Side-chain swaps in a nanobody against a serine/threonine protein phosphatase

Our target is a serine/threonine protein phosphatase from Rhodospirillales: MATAHSEVFGRLEWARRVWCLGAIHADLARLTGVHDALAARLRPGDRLVYLGNMIGHGPAAVDTIDELLAFRRHFLALPGMEPWDIVHLRGAQEEMWTKLAQLQFAPNPREVLAWMIGQGVGATIRSYGIDPDSGFGHCRDGVLAITRWTARLMQAVHDRPGHDEILSGLRRYATTGPAGLLFVNAGLDTGRPLSEQRDTFWWGSGTGFPAEGPAYGDFRLIVRGFDRAGGGPRLGPHRATVDGGCGFGGKLVAACFEPDGTVADWLEI

Our starting binder is a nanobody, numbered sequentially along its chain: QVQLVESGGGLVQVGGSLRLSCVVSGSNFFGMILGWYRQAPGKRREMVADINFFEDTDYAGSVKGRFTISRDNAKKTSYLQMNNVKPEDTGVYYCRLLYTEDYWGQGTQVTVSS

Co-folded model of the target and the binder:
Amino acid sequence: MATAHSEVFGRLEWARRVWCLGAIHADLARLTGVHDALAARLRPGDRLVYLGNMIGHGPAAVDTIDELLAFRRHFLALPGMEPWDIVHLRGAQEEMWTKLAQLQFAPNPREVLAWMIGQGVGATIRSYGIDPDSGFGHCRDGVLAITRWTARLMQAVHDRPGHDEILSGLRRYATTGPAGLLFVNAGLDTGRPLSEQRDTFWWGSGTGFPAEGPAYGDFRLIVRGFDRAGGGPRLGPHRATVDGGCGFGGKLVAACFEPDGTVADWLEI
Amino acid sequence: QVQLVESGGGLVQVGGSLRLSCVVSGSNFFGMILGWYRQAPGKRREMVADINFFEDTDYAGSVKGRFTISRDNAKKTSYLQMNNVKPEDTGVYYCRLLYTEDYWGQGTQVTVSS
């Protein structure tokens, strides 16, 4: 079933439970620990969602993606699991990585690169074997030089089996359907319909994501994987934050929700 | 330290035009994500327009085709061109800058009169 709307979001229909992981930020050791724990806890009818920011800040982006691919193979080998039962959401880190490939088209490429490096992308560039600071010389030398540099980055991604596939398959959000669960990276603007959120999912709304905020439409619970303010995991009546500060000295959180919003299980490693 | 100063608000006739400006000081403007939000009396603050570091734009449905966001990196300024304004566009307009964290201006009043 290849409809255009399914490319935007993950469909978790008929899920018994949904496991989700908060921001990983290239912390391979914590991800491996969570994956080991999940391997013992997954049940028939479970779904799995990575809430974005899987790369960035931490030193092990390439190995983290390899681990995500390995666990995806494990998940799909379980009885009754389908490719759409495991979802990787786009976060700010993955968005910046995608835009980095187009740096030659930025109005001020040097300043854009400097900002991205400072926002955690530098570690991802380094993980692929490229000095992030080498891009500044290319930015000085003009569009053709920038294009050669970005082509080198993209070739490094291409040379790693499965990296193009997982990075091109990122979804903007995932949902169990009406009156169920909604999964996002960092937040959304409750004054806008889902079809108009665009990049608000990973940059967040200017109005925030307050734990005691009102419901968004008919959804029972909105679950986010990243809190830029670093407030730690929180559960409210209509909002959940599944972010323990992984990549910034905190733990990696994996939470399991039933479609009615009940917490079925909770891991912090 | 980082300051956002909005200007250009005021009274405008229905169907008229107005241009808001937001000057950013005390930060590295390049590579930043800029937005305009508004708050009408008795309503929640809502997104109006965003522009990212690649100049990709995004608009609230209620302003599409009427408003245009732009940025001038040399002047460290964000603009909101408001055309064909309607009474529902009345409110306080806030400039938003996302750099390492969110920064907000103090707001500028726009009042649409018939």
């Amino acid at each position: 079933m290849a409809t255009a709307h399914s490319e935007v979001f993950g469909r978790l229909e008929w899920a018994r439970r949904v496991w989700c992981l908060g921001a990983i930020h290239a912390d391979l050791a914590r991800l491996t620990g969570v994956h080991d724990a999940l391997a013992a806890r997954l049940r028939p009818g479970d779904r799995l969602v990575y809430l974005g920011n899987m790369i960035g800040h931490g030193p092990a982006a390439v190995d983290t993606i390899d681990e995500l691919l390995a666990f995806r193979r494990h998940f799909l080998a379980l009885p009754g699991m389908e490719p759409w039962d495991i979802v990787h959401l786009r976060g700010a880190q993955e968005e910046m990585w995608t835009k980095l490939a187009q740096l030659q088209f930025a109005p001020n490429p040097r300043e854009v690169l400097a900002w991205m490096i400072g926002q955690g992308v530098g570690a991802t560039i380094r993980s692929y074997g490229i000095d992030p600071d080498s891009g500044f010389g290319h930015c000085r030398d003009g569009v053709l030089a920038i294009t050669r540099w970005t082509a080198r980055l993209m070739q490094a991604v291409h040379d790693r089996p499965g990296h193009d596939e997982i990075l091109s398959g990122l979804r903007r959000y995932a949902t169990t359907g009406p009156a169920g669960l909604l999964f996002v990276n960092a937040g959304l603007d409750t004054g806008r319909p889902l079809s108009e959120q665009r990049d608000t999912f990973w940059w967040g709304s200017g109005t925030g994501f307050p734990a005691e905020g009102p419901a968004y439409g008919d959804f029972r619970l909105i679950v986010r994987g990243f809190d830029r303010a670093g407030g730690g995991p929180r559960l409210g009546p209509h909002r959940a934050t599944v972010d323990g500060g992984c990549g910034f000295g905190g733990k990696l959180v994996a939470a399991c929700f039933e479609p009615d919003g009940t917490v079925a299980d909770w891991l912090e490693i | 330290q980082v300051q956002l100063v909005e200007s250009g608000g005021g009274l405008v006739q229905v169907g008229g035009s107005l241009r808001l400006s937001c000057v950013v000081s005390g930060s590295n403007f390049f590579g930043m994500i800029l937005g305009w939000y508004r708050q009408a009396p008795g309503k929640r603050r809502e997104m109006v327009a965003d522009i990212n570091f690649f100049e990709d734009t995004d608009y609230a449905g209620s302003v599409k085709g009427r408003f245009t966001i732009s940025r001038d990196n040399a002047k460290k300024t964000s603009y909101l061109q408001m055309n064909n304004v309607k009474p529902e566009d009345t409110g306080v307009y806030y400039c938003r800058l996302l750099y390492t964290e969110d920064y907000w201006g103090q707001g500028t009043q726009v009042t649409v009169s018939s």

Every structure here, and every gain, loss or tie in binding, is computed rather than measured.

We begin by swapping F to E at position 53, in CDR2, where the phenylalanine lies against the target's K99, V112, W115 and M116. This variant's engagement with the target likely fades sharply. It has no reliably predicted placement, but we can infer that a carboxylate is a poor substitute for a ring among these mostly hydrophobic neighbors. The starting design remains our parent, the best so far.

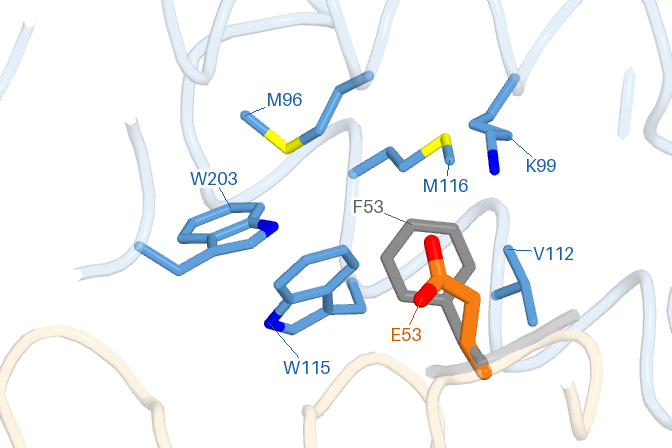
F to E at position 53 near target K99, V112, W115 and M116, with the old side chain gray, the new one orange and target residues blue. In every panel, a dashed line is a polar contact in that particular model; the discussion ignores those that don't recur across predictions.

Next come two CDR1 swaps, F to L at position 30 and G to P at position 31. F30 touches target N108 and E111, while G31 grazes E111 and W115. The pair is predicted to disfavor binding, so we keep the parent. The leucine retains only E111, and the proline finds no lasting partner. Proline may constrain the loop awkwardly, though we cannot separate the two effects.

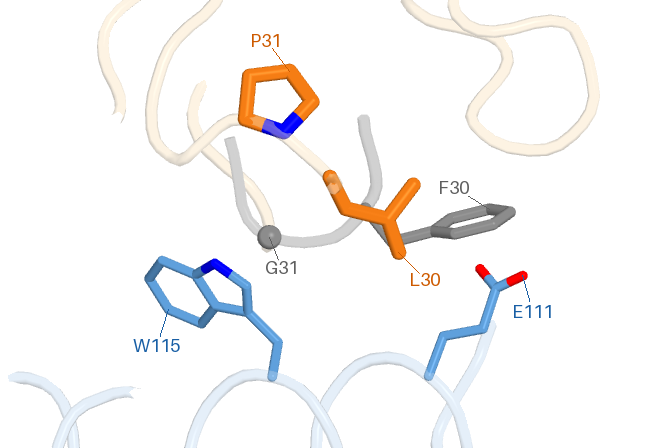
F to L at position 30 and G to P at position 31 near target E111 and W115, with the old binder overlaid on the new pose.

Now take D to E at position 50, in CDR2, with L to F at position 98, in CDR3. D50 sits near the target's similarly charged D199, and L98 rests against W203 and R228. With these swaps, predicted affinity rises greatly, and this candidate becomes the parent. The binder shifts, with E50 forming a salt bridge to target R192 and F98 meeting S205 and G206. Its F30 and F54 also gain contact with target W115. The longer acid and the added aromatic packing may both contribute.

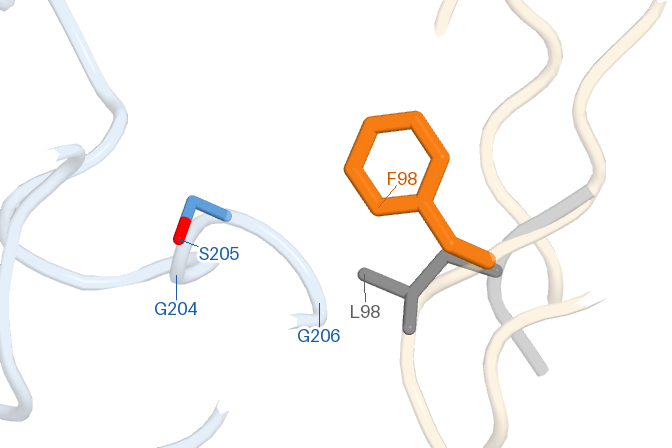
L to F at position 98 near target G204, S205 and G206, with the old binder overlaid on the new pose.

In CDR3, we try F to Y at position 98 and Y to F at position 99. F98 contacts target S205 and G206, while Y99 lies against W203 and R228, making a backbone hydrogen bond to the latter. The computed effect on binding, judged against the parent, is a reduction. Both rings keep their neighbors, but that hydrogen bond disappears, which may account for some of the loss. Neither swap is kept.

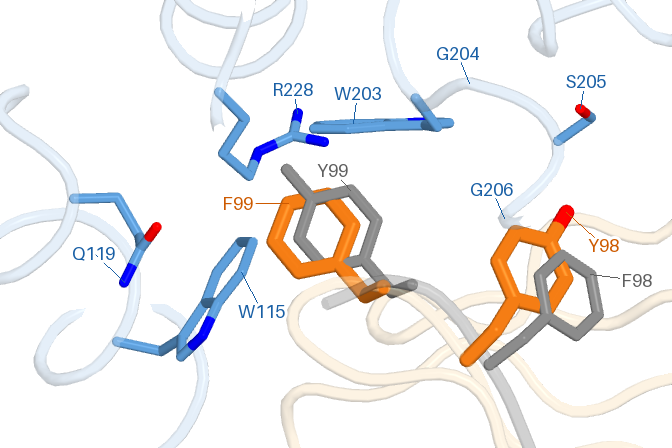
F to Y at position 98 and Y to F at position 99 near target W203, S205, G206 and R228.

Our next candidate combines G to Q at position 31 with F to D at position 53. In the parent, G31 brushes target W115, and F53 leans on W115 and W203. Engagement likely weakens a great deal, and the parent stays. No dependable binding arrangement emerges, though trading a ring for a short acid beside two tryptophans is plausibly costly.

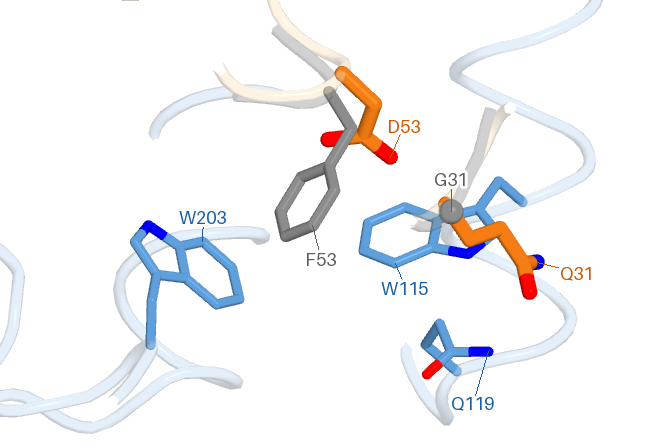
G to Q at position 31 and F to D at position 53, overlaid on the parent's pose near target W115, Q119 and W203.

Consider F to E at position 53 together with D to H at position 58. F53 touches the same tryptophans, and D58 forms salt bridges with target R192 and R198. These CDR2 swaps are predicted to favor binding, giving us a new parent. The binder repositions, so that E53 meets target V112 and forms a salt bridge with K99, while H58 rests on R198. Binder N28 and M32 now reach target W115. Notice that this same glutamate fared badly in the starting design. Its value probably depends on the accompanying swaps and on a pose that offers its charge a partner.

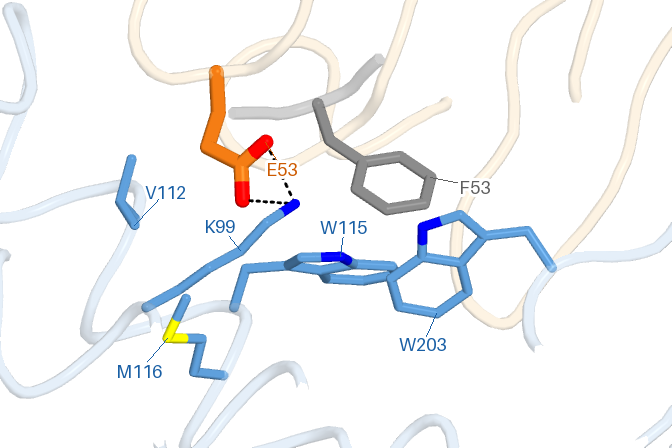
F to E at position 53 near target K99, V112, W115 and W203.

From here we swap M to N at position 32 and E to G at position 101. M32 lies against target W115, while E101 only skims W115 and R228. Modelled affinity falls steeply, and we discard both. The placement is uncertain, so we can only suggest lost hydrophobic contact with the tryptophan, a floppier CDR3, or both.

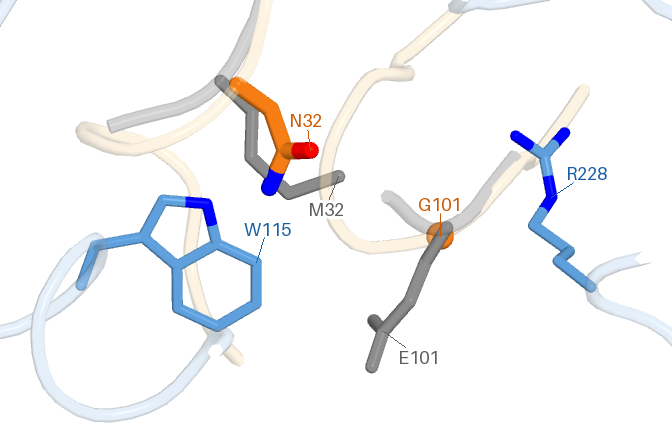
M to N at position 32 and E to G at position 101, overlaid on the parent's pose near target W115 and R228.

Now we pair F to Q at position 30 with E to R at position 53. F30 contacts target N108 and E111, and E53 holds the salt bridge to K99. The predicted effect is a large reduction in binding, so the parent stands. There is no trustworthy pose to inspect, but an arginine facing that lysine could turn attraction into repulsion.

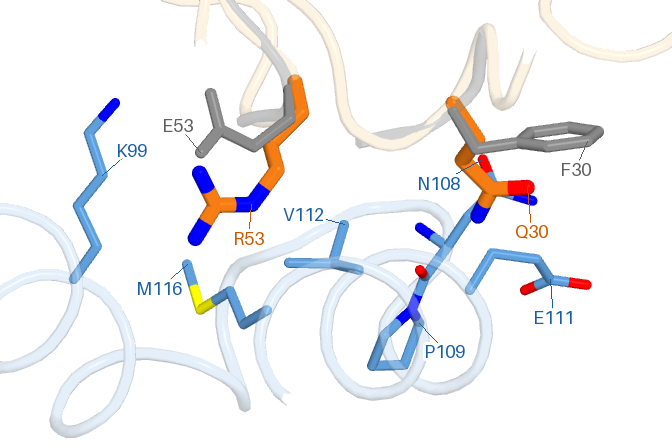
F to Q at position 30 and E to R at position 53, overlaid on the parent's pose near target K99, N108 and E111.

Back in CDR3, we try F to L at position 98 and D to K at position 102. F98 now sits against target W203, and D102 forms a salt bridge with R228. This candidate's engagement likely drops sharply, and we set it aside. Its position on the target is unresolved. Reversing a charge beside the arginine and removing a ring beside the tryptophan could each hurt.

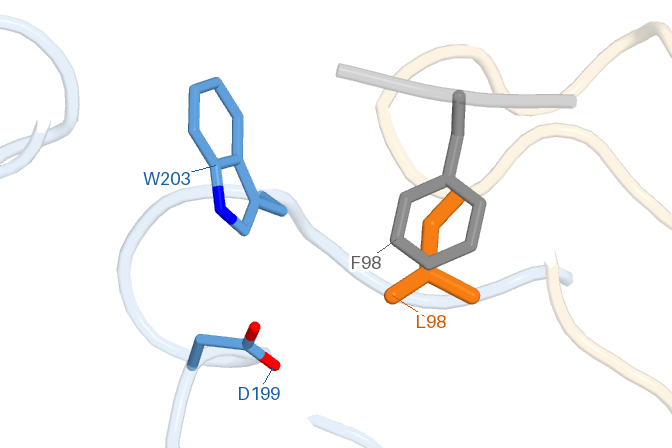
F to L at position 98 near target D199 and W203.

Next is F to V at position 30, where the ring touches target N108 and E111. This CDR1 swap is expected to favor binding, and we carry it forward. The valine touches the same residues, so the contacts do not explain the gain. Perhaps a compact, branched side chain simply sits more easily against this polar patch.

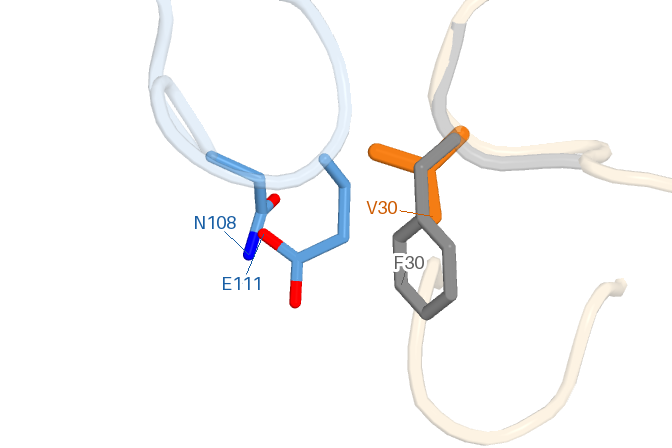
F to V at position 30 near target N108 and E111.

On that parent, we swap T to L at position 100 and E to G at position 101. T100 hydrogen-bonds to target Q119, and E101 lightly contacts W115 and R228. With both introduced, computed affinity falls a long way, and neither is retained. No convincing complex is predicted. Leucine lacks threonine's hydrogen-bonding hydroxyl, but the glycine, shared with an earlier losing candidate, is also a suspect.

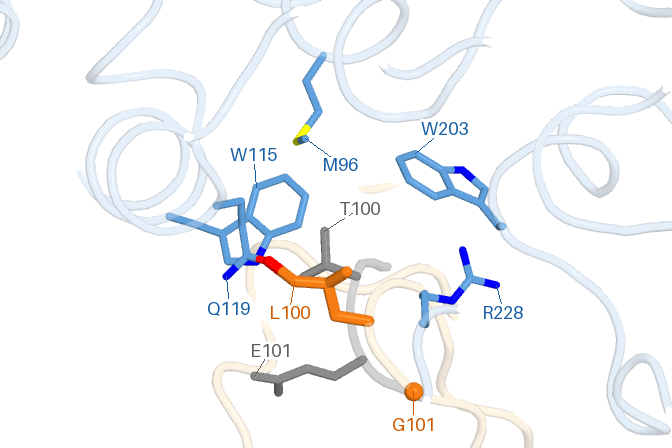
T to L at position 100 and E to G at position 101 near target W115, Q119 and R228.

Take E to F at position 53 with E to D at position 101. E53 engages target K99 and V112, while E101 grazes W115 and R228. Against the parent, the modelled effect is a large reduction in binding, so we drop the pair. The ring returns to target W115 and W203, and D101 has no stable contact. As the binder shifts, its N28 and M32 leave W115 and its V30 leaves N108, probably compounding the loss of the salt bridge.

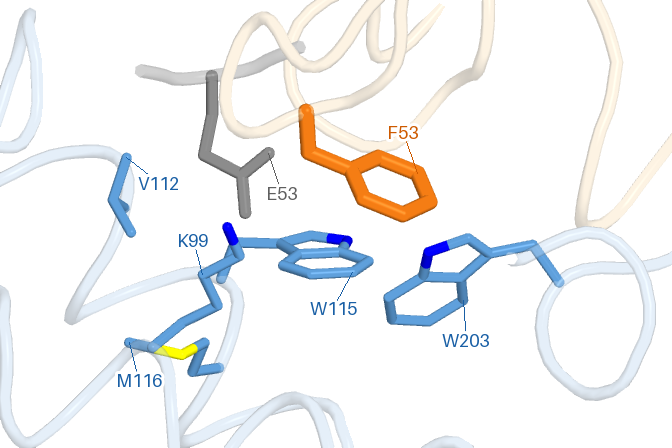
E to F at position 53 near target K99, V112, W115 and W203.

Another candidate carries V to Y at position 30 and D to K at position 102. V30 meets target N108 and E111, and in this parent D102 only brushes W203, G206 and R228. Engagement likely fades severely, leaving the parent in place. Without a reliable structure, we can suspect either the tyrosine's bulk or a positive charge near target R228.

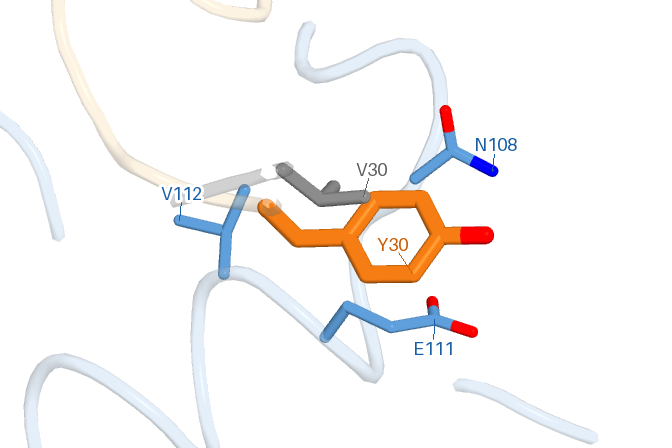
V to Y at position 30, overlaid on the parent's pose near target N108, E111 and V112.

Now we swap Y to T at position 99, whose ring nestles against target M96, W115 and W203. This swap is predicted to disfavor binding strongly, and we keep the tyrosine. Threonine still touches both tryptophans and adds a backbone hydrogen bond to target R228, but no longer reaches M96. Binder M32 and I33 also lose their tryptophan contacts. A small side chain apparently cannot fill this hydrophobic site as the ring does.

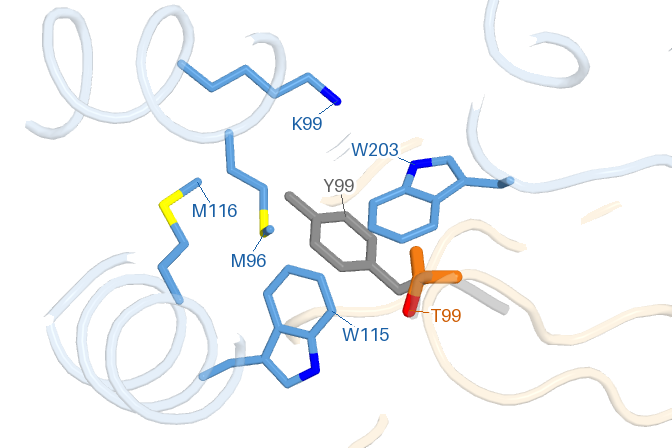
Y to T at position 99 near target M96, W115 and W203.

Here is E to F at position 53 alone, replacing the glutamate that contacts target K99 and V112. Predicted affinity falls sharply, and the parent is unchanged. Again the ring settles on target W115 and W203, the binder moves, and the same CDR1 contacts vanish. So the swap at position 101 is not needed for this loss, and E53 seems to anchor the parent's pose.

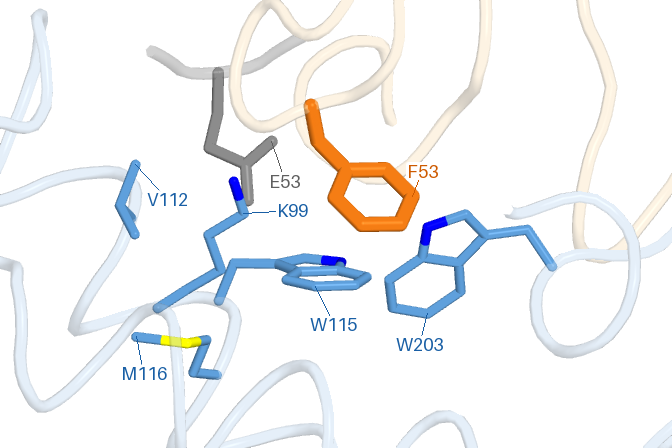
E to F at position 53 among target K99, V112, W115, M116 and W203.

We turn to N to H at position 28 and D to E at position 102. N28 rests on target W115, and D102 skims W203, G206 and R228. The computed effect on binding is roughly neutral, so the parent stays. Histidine keeps the W115 contact, while E102 makes a salt bridge with target R228 and a hydrogen bond to the backbone of G206. Binder W104 loses its own bond to G206, so gains and losses may cancel.

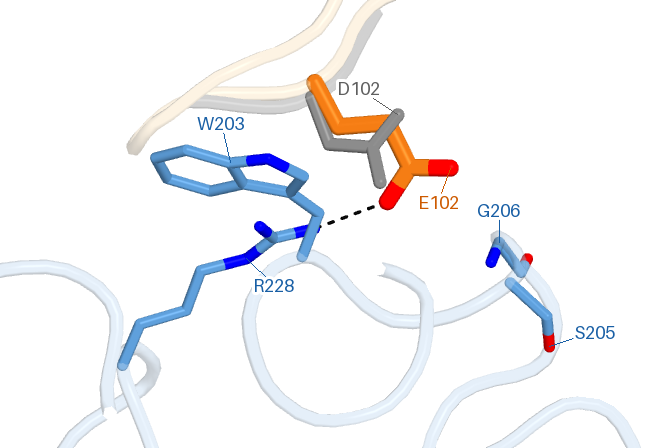
D to E at position 102 near target W203, G206 and R228.

The best design overall carries V30, E50, E53, H58 and F98, and is predicted to bind far better than the start, with a confidently modelled interface: QVQLVESGGGLVQVGGSLRLSCVVSGSNFVGMILGWYRQAPGKRREMVAEINEFEDTHYAGSVKGRFTISRDNAKKTSYLQMNNVKPEDTGVYYCRLFYTEDYWGQGTQVTVSS

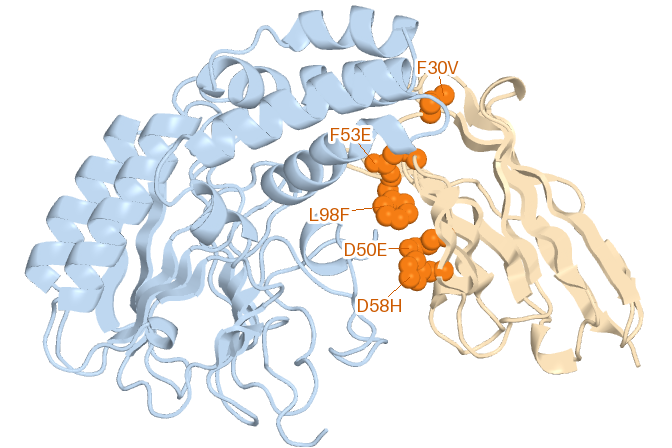
The whole final complex, with the target pale blue, the binder pale orange and side chains that differ from the start as orange spheres.

What, then, does this target want? The predictions favor hydrophobic cover for its W115 and W203, supplied by binder M32, I33 and the rings of F98 and Y99, with the clearest evidence for Y99. In the final pose they favor glutamate at position 53, paired with target K99, beside an aromatic F54 that lies against K99, Q102, F105 and A106. At position 30 they prefer compact valine to phenylalanine.

Around that core, the favored design uses polar partners: E50 and H58 for target R198, T100 for Q119, and R96 and W104 for the backbone of G204 and G206, although none is tested alone. The predictions argue against restoring phenylalanine at position 53 in this pose or shrinking Y99. More tentatively, because these swaps come in pairs, they discourage arginine at position 53, glycine at 101 and lysine at 102. Above all, they favor choosing each side chain for the pose the binder currently adopts.